Client: A tryptophan stands out at this site on CutA1, the divalent ion tolerance protein, and I have a nanobody designed against it.

The target sequence: MEFYVVLITAPDEQSAREIAMKLVEEDLAKCVNIVKNITSIFTWEGKIETAPEALMIAKTRKDKFQSLMQRVKELHSYTVAEVIALPIVEGSEAYLSWLRS

The starting nanobody: EVQLVESGGGLVQPGGSLTLSCAASGFTISRLVMAWYRQAPGKKRELVAGIVSNGRTEYMDSVKGRFTISRDNAKNSVYLQMNSLRAEDTAVYYCATGEYIKGDPYREERLKLWGQGTLVTVSS

Consultant: All structures and binding outcomes here come from calculation, not measurement. Numbering is sequential along each chain, with no antibody scheme. Each step mutates the nanobody and is compared with the parent, the best design so far.

Client: What does I101L do in CDR3?

Consultant: Predicted binding is about the same, so the parent stays. Isoleucine touches target W44 and V80, while leucine keeps only W44, at no evident cost.

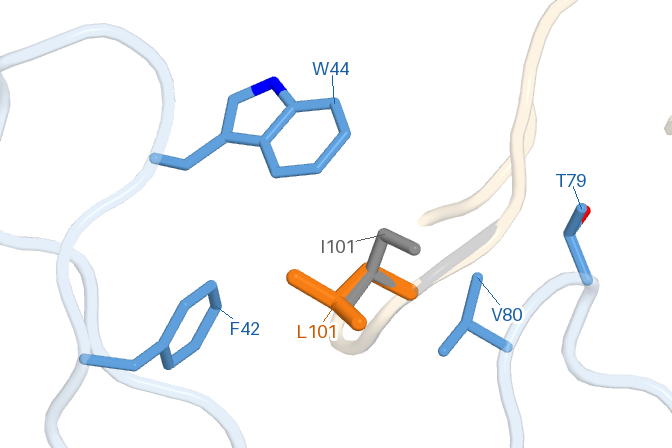
I101L near target W44 and V80, with the old side chain gray, the new one orange and target residues blue. These views use one predicted model apiece and draw its polar contacts as dashes; only those that persist from model to model count as bonds in the text.

Client: And L32D, S53T, K102A and G103P together?

Consultant: A large predicted loss, and the nanobody cannot be placed reliably. Alanine cannot make K102's salt bridges to target E53 and E82, a plausible cause, though any of these mutations could contribute.

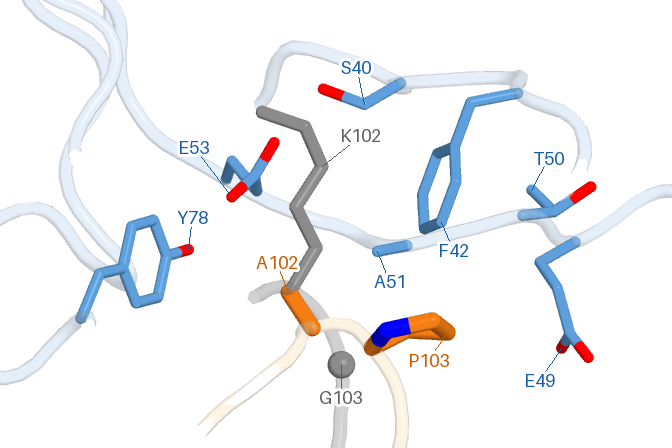
K102A and G103P near target F42, A51 and E53.

Client: What about K102T alone?

Consultant: Predicted binding is weaker. Lysine lies along target F42 and Y78, hydrogen-bonds to T9 and pairs with E53 and E82. Threonine keeps the aromatic contacts and hydrogen-bonds to E53 and Y78, but probably lacks the reach and charge this acidic spot favors.

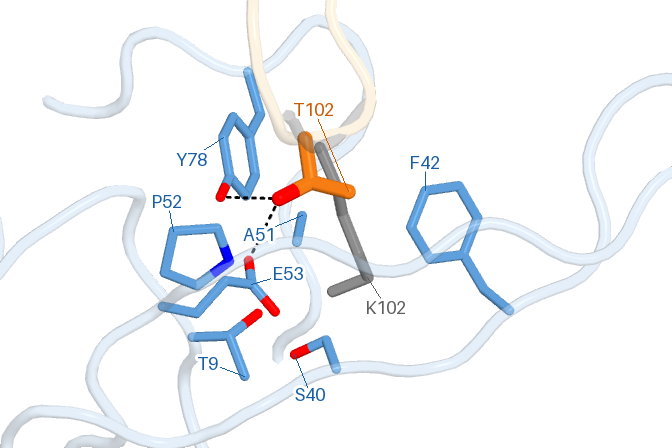
K102T among target T9, F42, E53 and Y78.

Client: How do R56S, E99F, I101F and R107K fare?

Consultant: They bring a predicted gain and become the parent. Both new CDR3 phenylalanines meet target W44, and position 99 retains target T79. Salt bridges disappear, from R56 to target D12 and E18 and from R107 to target E49. Aromatic packing may outweigh them, but this step isolates no mutation.

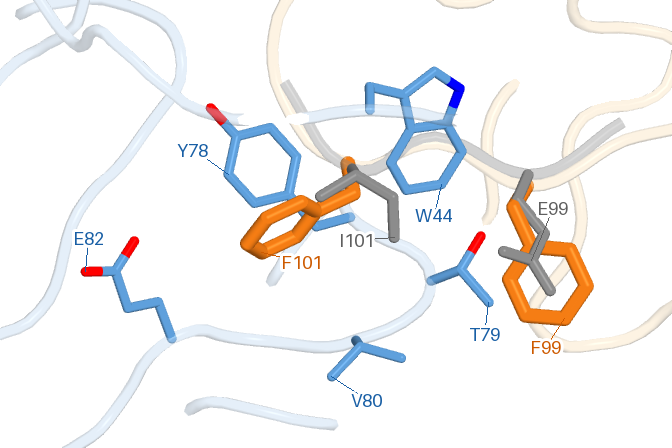
I101F and E99F beside target W44, T79 and V80.

Client: What follows from V52N, Y100T, F101Y and K102G?

Consultant: The calculation strongly disfavors them and gives no dependable placement. Removing the lysine along with Y100's ring, which rests against target S77 and Y78, may strip away too much.

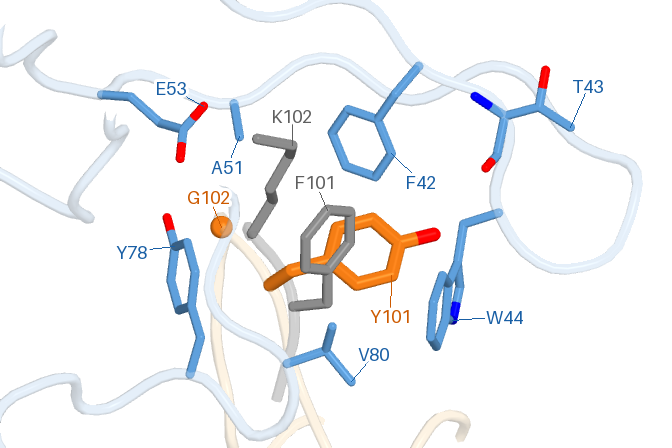
F101Y and K102G laid onto the parent's pose, near target W44, E53 and Y78.

Client: And the reversal F101I?

Consultant: It is inferior by the score, so phenylalanine stays. Isoleucine touches target W44 and V80, but the nanobody's F99 loses W44. The ring at 101 may help seat its neighbor.

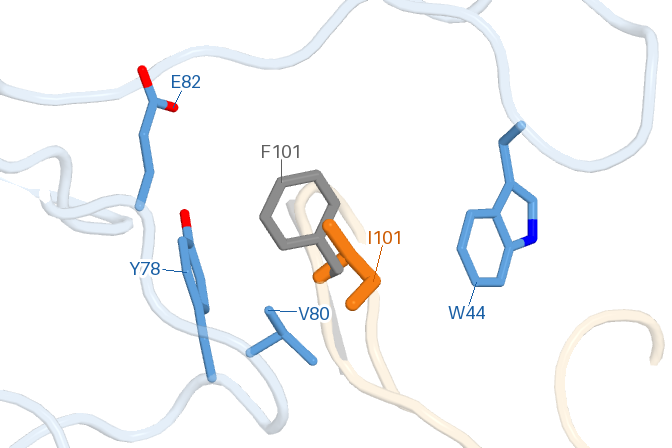
F101I beside target W44 and V80.

Client: What does K112N do?

Consultant: The prediction hardly moves, and K112 stays. Its salt bridge to target E45 dwindles to a glancing contact, suggesting that this pairing adds little.

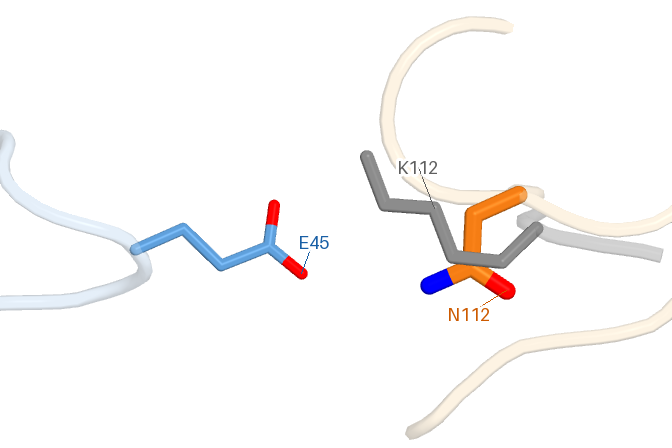
K112N beside target E45.

Client: How about S53M in CDR2?

Consultant: That is a predicted loss. Serine hydrogen-bonds to the target backbone at H76 and S77. Methionine leans on target Y78 instead, and nanobody R31 loses its bonds to the backbone of target K73 and Y78. A small polar group seems to fit this loop better.

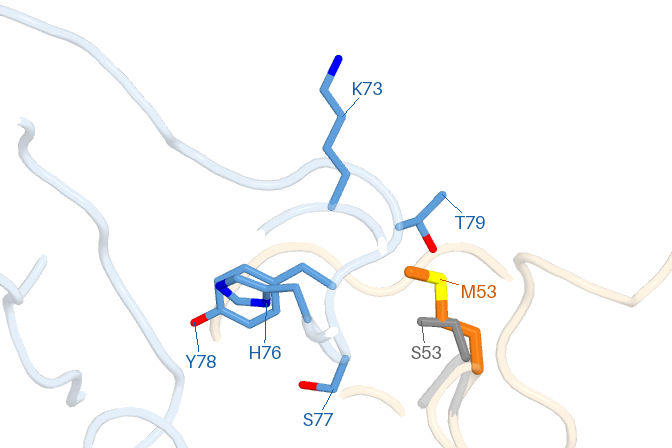
S53M near target H76, S77 and Y78.

Client: And T28S, F99R, Y100N and F101I?

Consultant: The calculation disfavors the set. Position 28 has no steady contact either way, and R99 and I101 still reach target W44. N100 bonds through its backbone but lacks tyrosine's packing against target S77 and Y78. Nanobody K102 also loses target Y78, and R110 loses target W44. Reduced packing may be responsible.

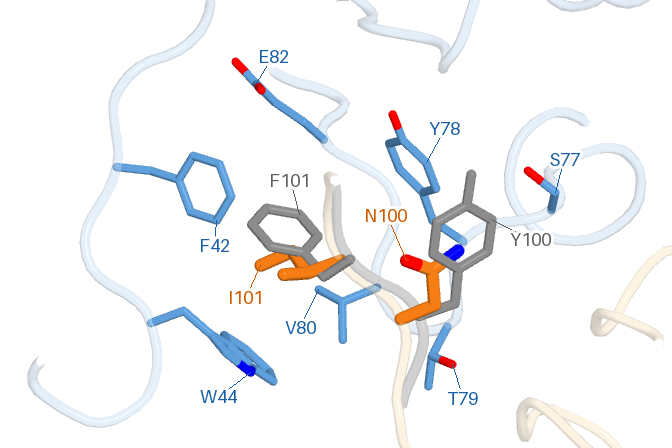
Y100N and F101I near target W44, Y78 and T79.

Client: What of R31L, L32H, N54Y and Y100I?

Consultant: Predicted binding is far weaker, with no trustworthy arrangement. The parent's R31 and N54 side chains hydrogen-bond to the target backbone at K73, L75 and Y78. Replacing them may matter, but their share is unknown.

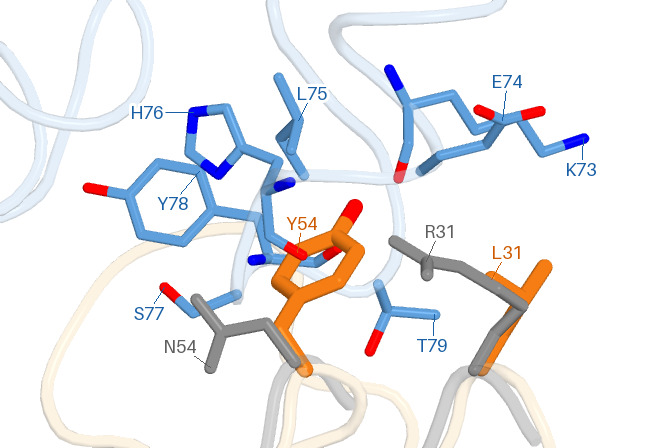
N54Y and R31L laid onto the parent's pose, near target K73, L75 and H76.

Client: Does R110K change anything?

Consultant: It is about level by the score and is not kept. Lysine preserves the salt bridge to target E49 but loses W44, while nanobody F101 picks up target F42 and V80, perhaps compensating.

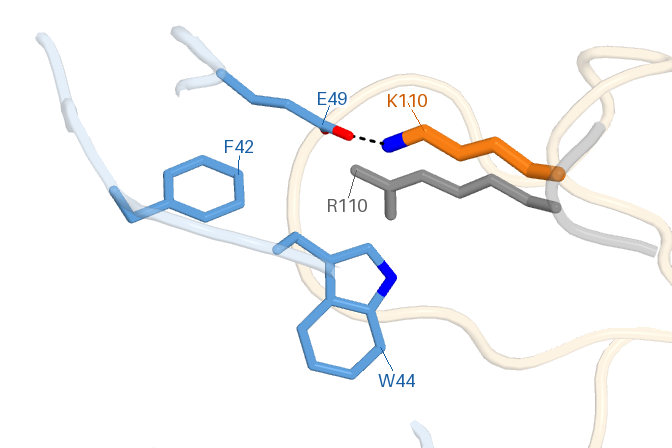
R110K near target W44 and E49.

Client: And R31Y in CDR1?

Consultant: Predicted binding holds roughly steady, and R31 stays. Tyrosine still touches target K73, and its backbone still bonds to target T79. Arginine's side-chain hydrogen bonds therefore look dispensable.

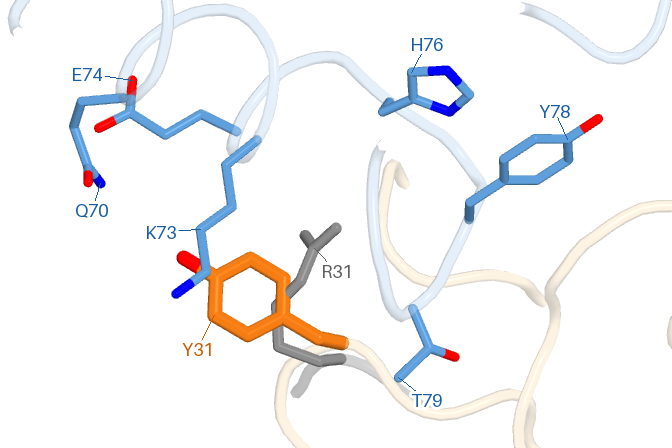
R31Y near target K73, Y78 and T79.

Client: What happens with F99R, Y100H, F101I and K102R?

Consultant: They are far inferior by the score, without a reliable complex to inspect. Keeping a positive charge at 102 is evidently not enough when the aromatic run facing target W44 and Y78 changes too.

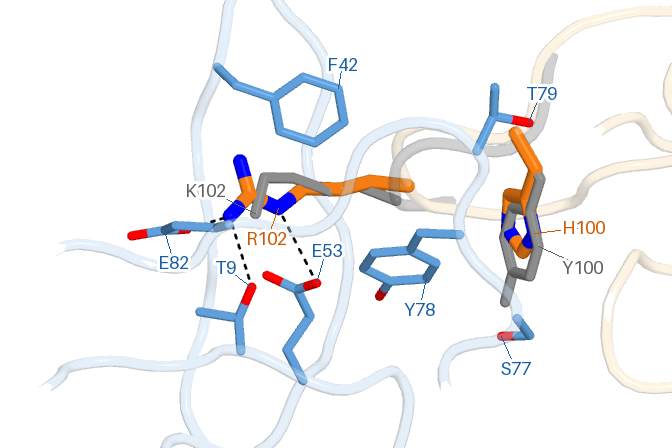
K102R and Y100H near target E53, Y78 and E82.

Client: And Y100L by itself?

Consultant: The result is a predicted loss. Leucine keeps the contacts with target S77 and Y78 and the backbone bonds to T79, so local contacts do not explain it. Elsewhere, nanobody R110 loses target W44 while F101 gains target V80.

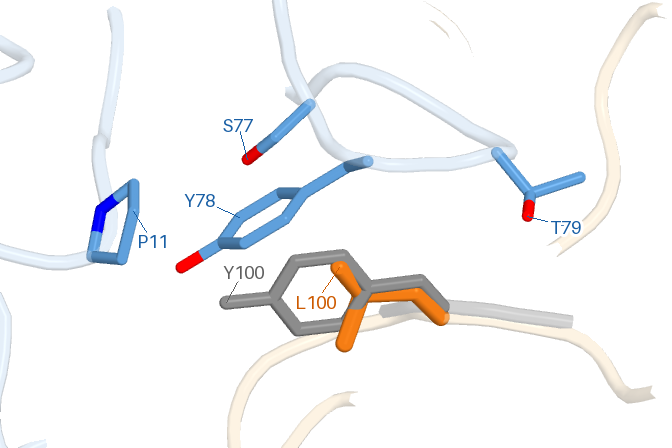
Y100L beside target S77, Y78 and T79.

Client: What does G103L do?

Consultant: It is favored by the calculation and becomes the parent. Glycine only grazes target A51, whereas leucine nestles against F42, W44 and E49. Nanobody F101 also gains target Y78. Covering these aromatic residues apparently outweighs R110's lost contacts with target W44 and E49.

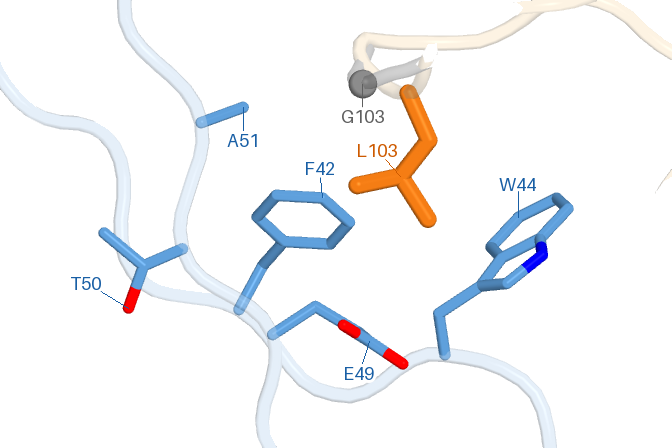
G103L near target F42, W44 and E49.

Client: How does F99K fare?

Consultant: Predicted binding is far weaker, and no placement is convincing. In this parent, phenylalanine covers target W44, T79 and V80, a largely nonpolar patch that probably suits a charged side chain poorly.

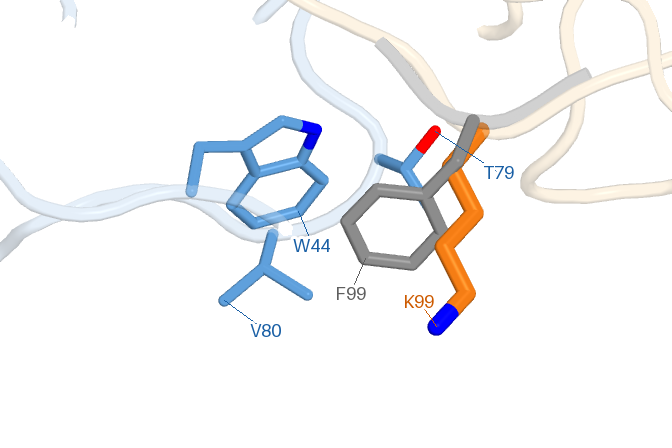
F99K laid onto the parent's pose, near target W44, T79 and V80.

Client: And S53K, Y100T, K102V and L103V?

Consultant: A large predicted loss, with the binding geometry unresolved. The set replaces side chains that engage target H76 through Y78, E53, E82 and W44. Earlier single mutations at 53, 100 and 102 were each disfavored, so the damage may be shared.

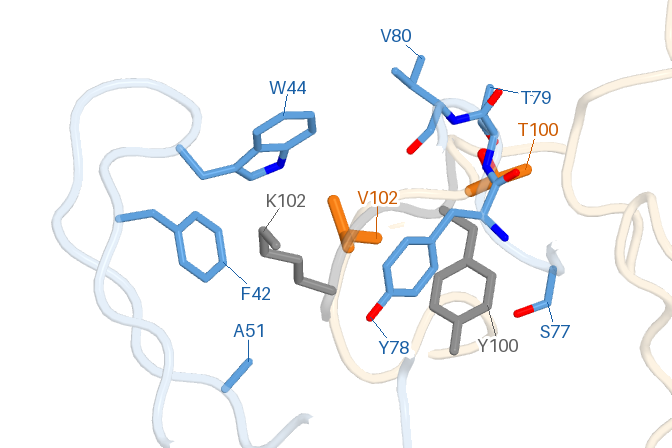
K102V and Y100T laid onto the parent's pose, near target F42, S77 and Y78.

Client: Which design is best overall?

Consultant: The one carrying R56S, E99F, I101F, G103L and R107K. It has a confidently modelled interface and stronger predicted binding than the start.

Its sequence: EVQLVESGGGLVQPGGSLTLSCAASGFTISRLVMAWYRQAPGKKRELVAGIVSNGSTEYMDSVKGRFTISRDNAKNSVYLQMNSLRAEDTAVYYCATGFYFKLDPYKEERLKLWGQGTLVTVSS

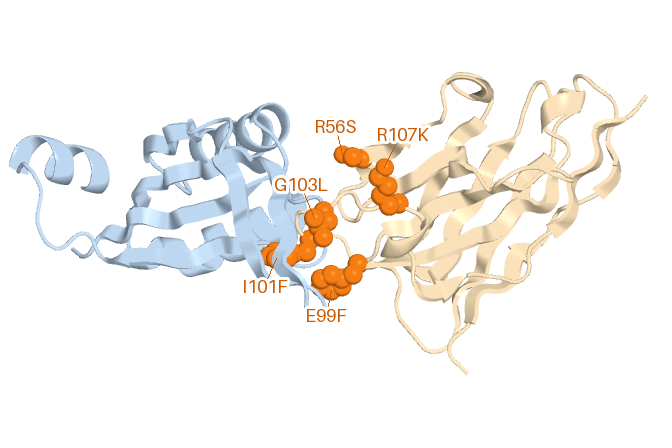
The whole final complex, with the target pale blue, the nanobody pale orange and side chains that differ from the start as orange spheres.

Client: So what does this target want from a binder?

Consultant: The predictions favor an interface carried by CDR3 positions 99 to 103. Phenylalanines at 99 and 101 and leucine at 103 gather around target W44. Tyrosine at 100 lies against target S77 and Y78, with its backbone bonded to T79, and lysine at 102 reaches target E53 and E82. In CDR2, small polar S53 bonds to the target's loop backbone, as does N54, which is never varied alone.

The calculation tolerates the single mutations tried at nanobody positions 31, 110 and 112, so not every salt bridge or hydrogen bond appears to need preserving. It argues against shortening K102, putting lysine at 99, adding bulk at 53, or trading the rings at 100 and 101 for aliphatic side chains.